Student: Which surface does this antibody Fv cover on its target, a DUF2922 domain-containing protein from an unclassified Veillonella?

Target: MAASTVVKKELHLVFTDTSKEEVNIVVAFPKEGVTKTEIDTVGQLMVEKDVLRGRKDQRLTNFQHGALVTTESTVVE

Starting design: VH: EVQLVESGGGLVQPGGSLRLSCAASGFDLSVFYIHWVRQAPGKGLEWVGWISTFFGDTDYADSVKGRFTISADTSKNTAYLQMNSLRAEDTAVYYCARREPPYSYWGQGTLVTVSS VL: DIQMTQSPSSLSASVGDRVTITCRASQDIDYELAWYQQKPGKAPKLLIYSYKNRYSGVPSRFSGSGSGTDFTLTISSLQPEDFATYYCQQDLESPRTFGQGTKVEIK

In silico complex, binder last:
């Protein structure tokens, strides 16, 4: 059985907004070799500078963590 | 680099409809809020509304609520402003802008004239 | 809604003058105040964000200050290219609102 697999890598930045709800913002593929320190710096800066808004135009209040999410999709034959 | 280009403006009669486009390049429309801001001739700036395709929500100024609809086609990296039941007071240059920080990137604007 | 009130509505000044434009919010907007410059026939350009930070490429003669509800844009030495209309804008919440504008004319 020959299958094709699509691998997708995303950086998920996890925040809390002013409604105290978790907000998961997906950033298109980051540079390879990105470090935890670099991710944490970016996430904290996004809160500090109010760069992006959560649902319903809510301010992001806290950066929780980043997660590198890898998704594999295999065609079923 | 980052660019926003509005199009679709023109002359329309009161009660008519018109759809404006905001073509984005240099960034992914689905990540940012896109705002529409308008300016009547000789007047100040007025916020019209925003869309976030990532969260699937919109909001509108009271003056246009129920008449205007903001949408987007992420495959074309383009936002739209559908304007219905147009009135003379809707005559303005319409800008789209990316929020980050506030409005660091604006299009050149497209003029909508609502006149008999 | 948060109303933004600019003062003055217009002013005339000479090259080299110090110009001050004020903006008052009807309620506390934290740090979420921006200043824009607009020349006739052009889109607004961001000058100041987060009430005090100059946007990239903005000359150092432009500065912002204030807090909470009262904000100021200062042009320390007016240049001929500074002839324009200036707007403040709160970016705290929808609806985003702008001051009515201050037209700066060169004598």

Tutor: It covers a strand, Val23 to Val27, and a charged loop, Asp50 to Arg59, beside a helix. All structures and binding effects here are predicted, not measured. Numbering is sequential along each chain; antibody residues are marked VH or VL, and the rest are the target's. Each trial is compared with the parent sequence, the best so far, which only an improvement replaces.

Student: What comes of VH isoleucine in place of Val31, glutamine in place of Phe54, tyrosine in place of Glu100 and glycine in place of Pro101?

Tutor: Computed binding goes up sharply, making this the parent sequence. VH Gln54 hydrogen-bonds to Val26's backbone, VH Ile31 meets Val27, and VH Tyr100 meets Val51. Gripping the strand probably helps, though no mutation is isolated.

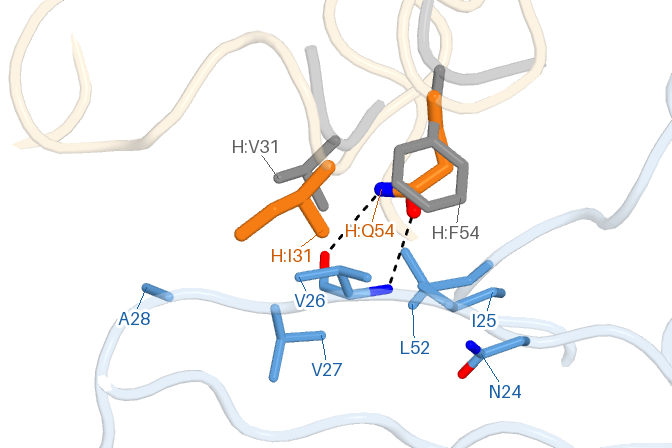
VH glutamine and isoleucine (orange) in place of Phe54 and Val31 (gray), with target Ile25 to Val27 (blue). Each close-up shows one of several predicted models, with close polar atoms joined by dashes; the description keeps to bonds found in a majority of the models.

Student: And VH isoleucine in place of Arg99 and tryptophan in place of Tyr100, with VL glutamate in place of Asp91 and phenylalanine in place of Leu92?

Tutor: That ranks worse. VH Arg99's salt bridge to Asp50 and VL Leu92's backbone hydrogen bond to Arg53 disappear, perhaps outweighing the tryptophan's added packing.

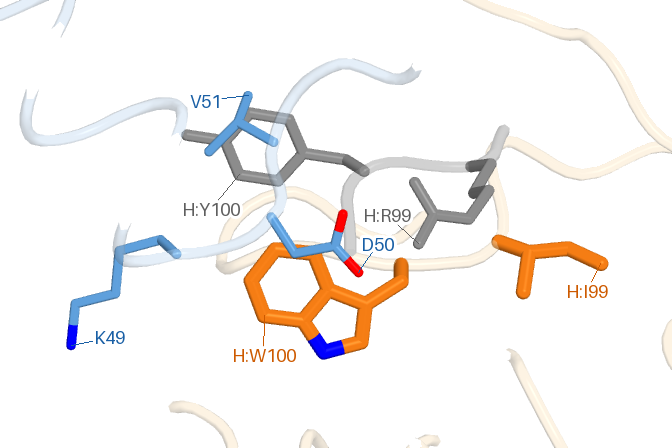
VH isoleucine and tryptophan in place of Arg99 and Tyr100, near target Asp50, with the old binder overlaid.

Student: What about VH tyrosine in place of Ile31, leucine in place of Gln54, glutamine in place of Arg99 and lysine in place of Tyr100?

Tutor: It scores far below the parent sequence. Leucine's side chain cannot hydrogen-bond to Val26, tyrosine only grazes Val27, and the Asp50 salt bridge goes.

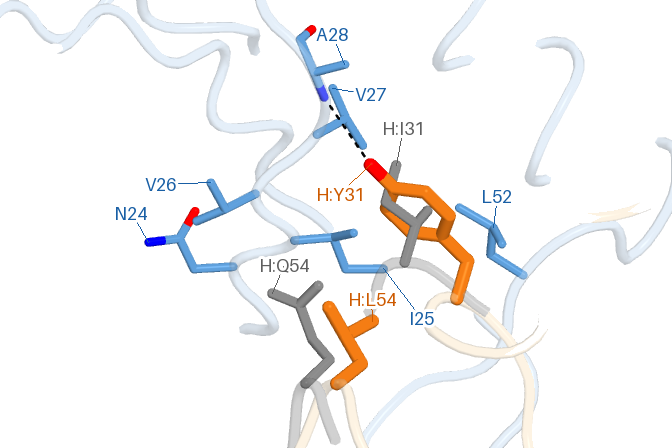
VH tyrosine and leucine in place of Ile31 and Gln54, near target Val26 and Val27.

Student: Suppose VH has asparagine in place of Ile31, tryptophan in place of Phe32 and phenylalanine in place of Gln54, and VL lysine in place of Ser94?

Tutor: Computed binding goes down steeply. Tryptophan keeps the Leu52 contact, but packing along Ile25 to Val27 is lost, again suggesting the strand matters.

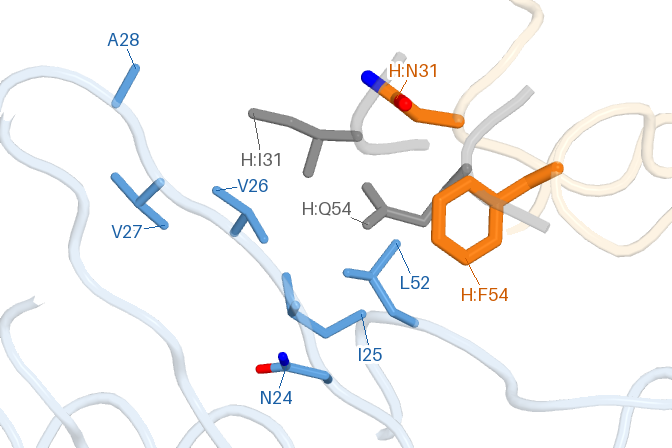
VH asparagine and phenylalanine in place of Ile31 and Gln54, along target Asn24 to Val27.

Student: And VH histidine in place of Arg99, with VL aspartate in place of Tyr31, tyrosine in place of Leu92 and lysine in place of Arg96?

Tutor: It ranks about level, so nothing is kept. Histidine lies against Asp50 and hydrogen-bonds to Val51's backbone, while VL Asp31 pairs with Arg59, possibly offsetting the lost salt bridge.

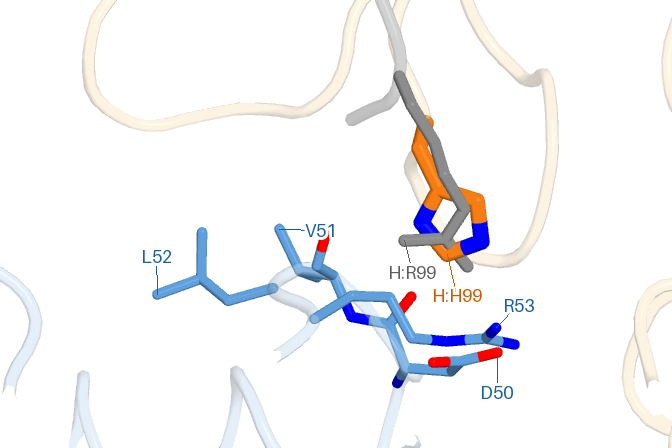
VH histidine in place of Arg99, beside target Asp50 to Arg53.

Student: How about VH glutamate in place of Asp57 and glycine in place of Tyr100, with VL serine in place of Glu93 and lysine in place of Arg96?

Tutor: This is predicted to boost binding and becomes the parent sequence. The longer VH Glu57 reaches Arg55 and hydrogen-bonds to Lys56's backbone. VH Pro102 now meets Lys49 and Val51, and VH Tyr103 meets Leu45, perhaps because glycine lets their loop settle.

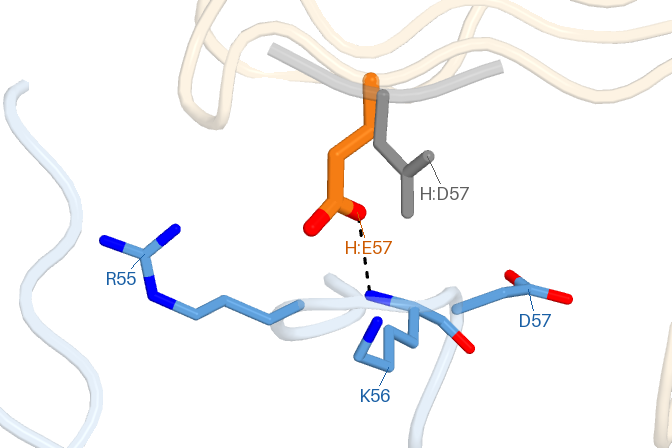
VH glutamate in place of Asp57, beside target Arg55 and Lys56.

Student: What of VH isoleucine in place of Phe32, lysine in place of Arg99 and tyrosine in place of Pro102, with VL tyrosine in place of Leu92?

Tutor: That ranks much worse. Isoleucine only brushes Leu52, and lysine, although still positive, loses arginine's bonds to Asp50 and Val51.

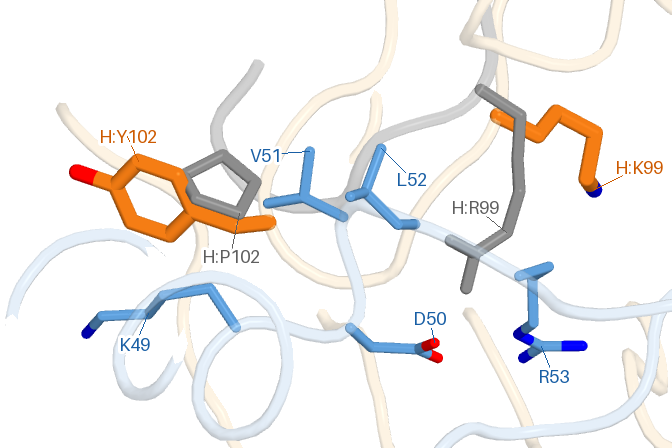
VH lysine and tyrosine in place of Arg99 and Pro102, near target Lys49 to Val51.

Student: And VH alanine in place of Phe32, lysine in place of Tyr33 and tryptophan in place of Tyr103, with VL glutamate in place of Ser94?

Tutor: These are predicted to diminish binding greatly. Lysine gains a salt bridge to Asp57, but aromatic contacts with Leu52 and Leu45 vanish, and glutamate may repel Asp57.

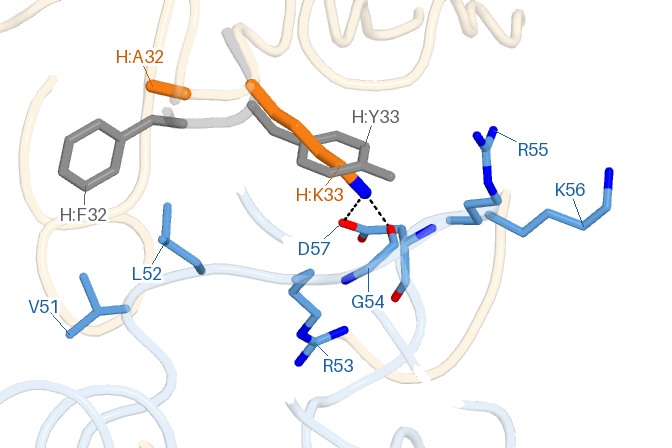
VH alanine and lysine in place of Phe32 and Tyr33, near target Leu52 and Asp57.

Student: What follows from VH lysine in place of Arg99 and aspartate in place of Gly101, with VL phenylalanine in place of Glu32 and alanine in place of Leu92?

Tutor: Computed binding goes down. Lysine again misses Asp50, and uncharged phenylalanine cannot reproduce VL Glu32's salt bridges to Arg53 and Arg59.

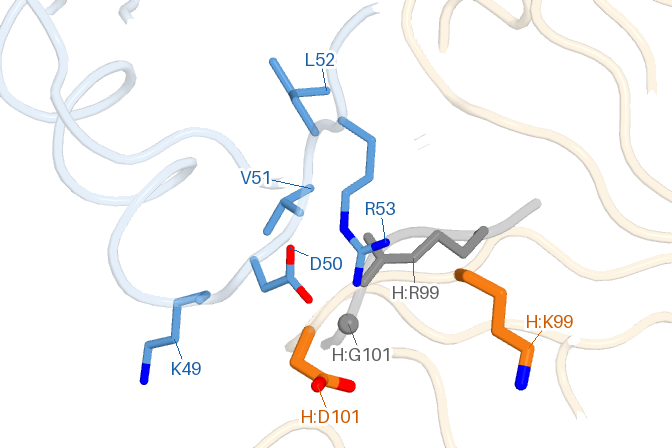
VH lysine and aspartate in place of Arg99 and Gly101, near target Asp50 and Val51.

Student: And VH asparagine in place of Tyr103, with VL arginine in place of Tyr31, leucine in place of Ser93 and glycine in place of Ser94?

Tutor: This trial scores below the parent sequence. Neither tyrosine's packing is replaced: asparagine misses Leu45 and Val51, and arginine misses the similarly charged Arg59.

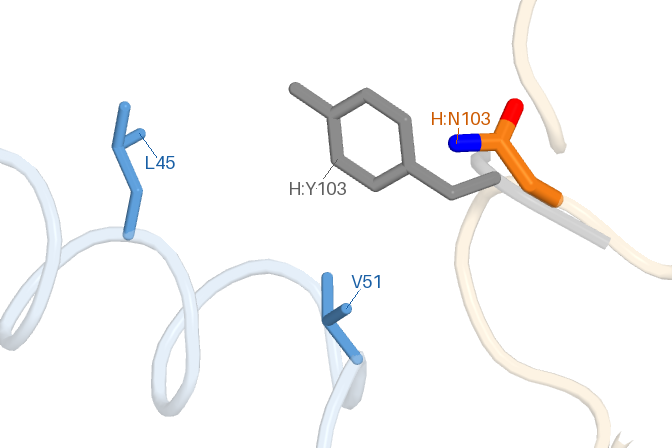
VH asparagine in place of Tyr103, near target Leu45 and Val51.

Student: How about VH valine in place of Gly100, with VL methionine in place of both Tyr31 and Asp91, and tyrosine in place of Ser93?

Tutor: It ranks worse. Valine gains contact with Val51, but VL Asp91's salt bridge to Arg53 and VL Tyr31's contact with Arg59 go.

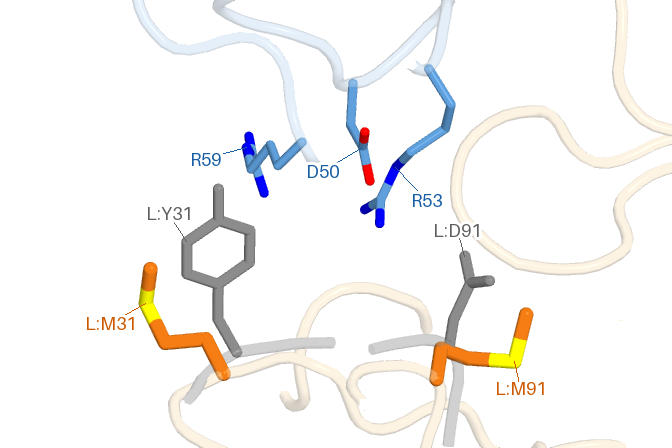
VL methionines in place of Tyr31 and Asp91, near target Arg53 and Arg59.

Student: Suppose VH has tryptophan in place of Ile31 and methionine in place of Tyr33, and VL glutamine in place of Asp30 and asparagine in place of Glu32?

Tutor: Computed binding goes far down. The neutral amides give up salt bridges to Arg53 and Arg59, and methionine lacks tyrosine's hydrogen bonds to the Gly54 and Asp57 backbones.

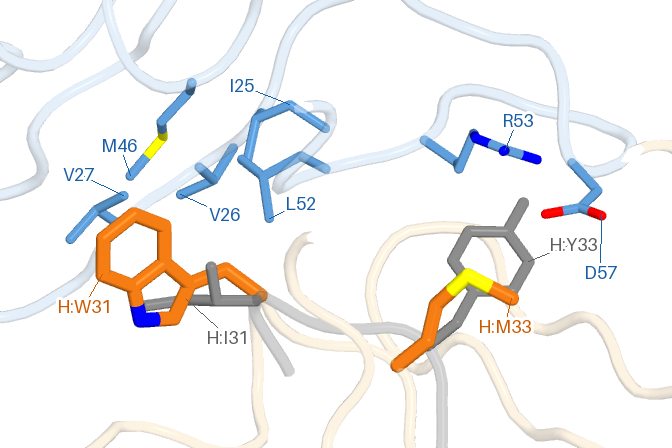
VH tryptophan and methionine in place of Ile31 and Tyr33, near target Val27 and Arg53.

Student: And VH asparagine in place of both Tyr33 and Gly100, and tyrosine in place of both Phe55 and Gly101?

Tutor: The design ranks far worse. VH Asn33 loses hold of the loop, and VH Tyr55 loses Val23 and Ile25, a greasy patch that may disfavor its hydroxyl.

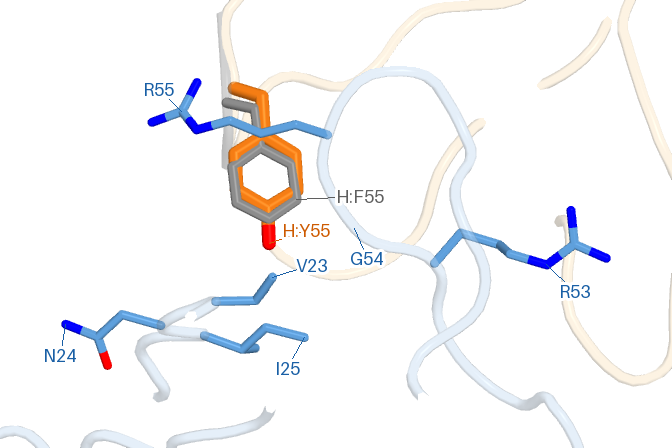
VH tyrosine in place of Phe55, near target Val23, Ile25 and Arg55.

Student: What about VH leucine in place of Tyr33 and threonine in place of Gly101, with VL tryptophan in place of Tyr31 and phenylalanine in place of Leu92?

Tutor: It scores far below the parent sequence. Threonine adds hydrogen bonds to Lys49 and Asp50, but leucine merely skims the loop that VH Tyr33 held.

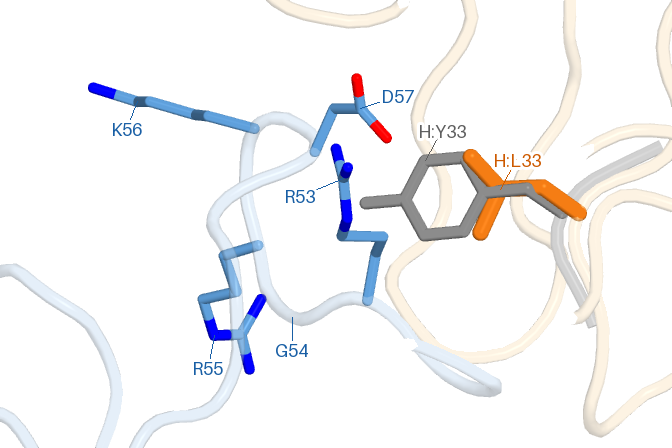
VH leucine in place of Tyr33, beside target Arg53 to Asp57.

Student: And VH lysine in place of both Tyr33 and Arg99, and arginine in place of Pro102, with VL asparagine in place of Ser50?

Tutor: Together they are predicted to diminish binding severely. VH Lys33 pairs with Asp57, apparently poor compensation for the backbone hydrogen bonds both lysines forfeit.

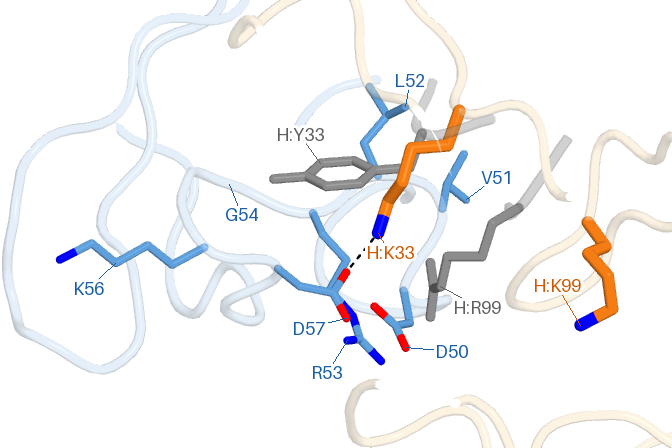
VH lysines in place of Tyr33 and Arg99, near target Asp50 and Asp57.

Student: What of VH aspartate in place of Ile31 and glutamate in place of Gly100, with VL leucine in place of Tyr49 and threonine in place of Ser93?

Tutor: Computed binding goes down sharply. Glutamate engages Leu52 and Arg53, but the antibody shifts and loses packing along Ile25 to Val27, whose nonpolar side chains probably suit aspartate poorly.

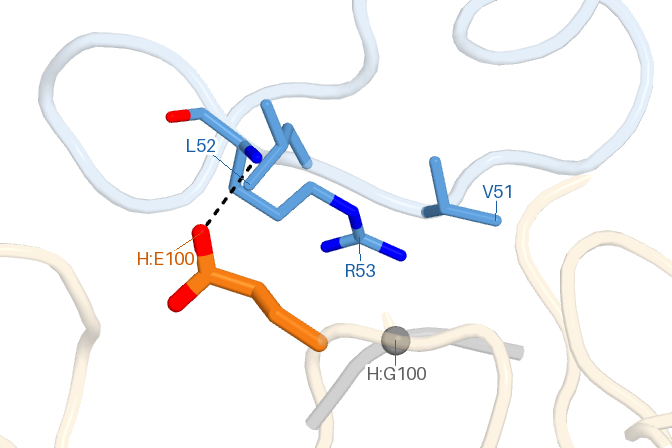
VH glutamate in place of Gly100, beside target Val51 to Arg53.

Student: And VH leucine in place of Gln54 and tryptophan in place of Tyr103, with VL tryptophan in place of Asp30 and glutamate in place of Lys96?

Tutor: That ranks much worse. The Val26 hydrogen bond goes, neither tryptophan finds a lasting contact, and glutamate puts a like charge where lysine paired with Asp57.

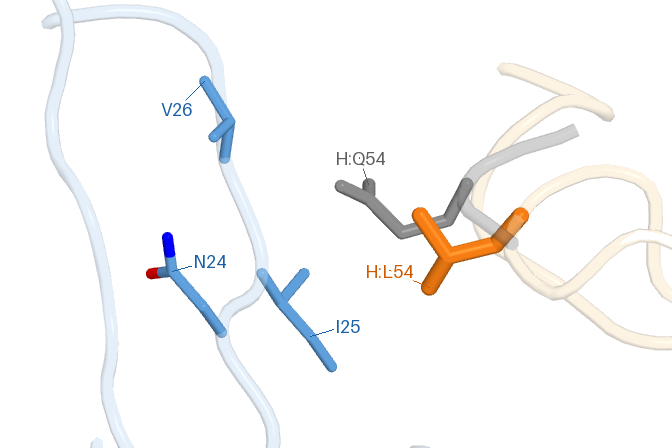
VH leucine in place of Gln54, beside target Asn24 to Val26.

Student: Which design ranks best overall?

Tutor: The one carrying the first and sixth trials' mutations, which scores far above the start and has a confidently predicted interface.

Final design: VH: EVQLVESGGGLVQPGGSLRLSCAASGFDLSIFYIHWVRQAPGKGLEWVGWISTQFGETDYADSVKGRFTISADTSKNTAYLQMNSLRAEDTAVYYCARRGGPYSYWGQGTLVTVSS VL: DIQMTQSPSSLSASVGDRVTITCRASQDIDYELAWYQQKPGKAPKLLIYSYKNRYSGVPSRFSGSGSGTDFTLTISSLQPEDFATYYCQQDLSSPKTFGQGTKVEIK

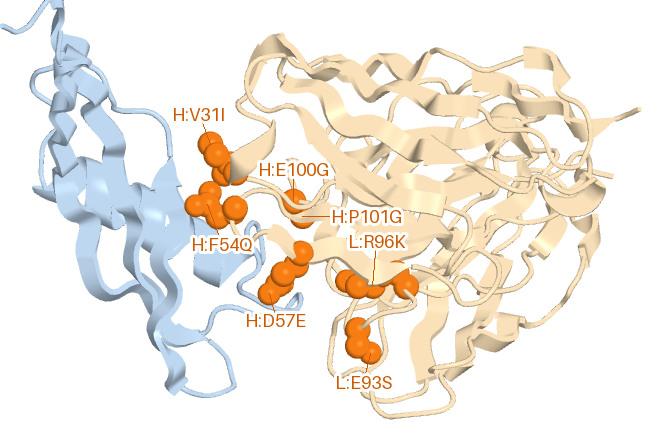
The final complex, with target pale blue, binder pale orange and changed side chains as orange spheres.

Student: So what does this target want?

Tutor: Mutations came in groups, so individual roles are inferred. Along the strand and Leu52, the predictions favor nonpolar VH Ile31, Phe32 and Phe55, with VH Gln54 bonding to backbone. On the loop they favor hydrogen bonds from VH Tyr33, Glu57 and Arg99, though histidine may serve for that arginine. They also favor acidic VL Asp30, Glu32 and Asp91 facing the target's arginines, positive VL Lys96 facing target Asp57, and the rings of VH Pro102 and Tyr103 against the helix. They argue against replacing VH Tyr33, putting lysine at VH 99, neutralizing those VL acids, or placing negative charge beside target Asp57.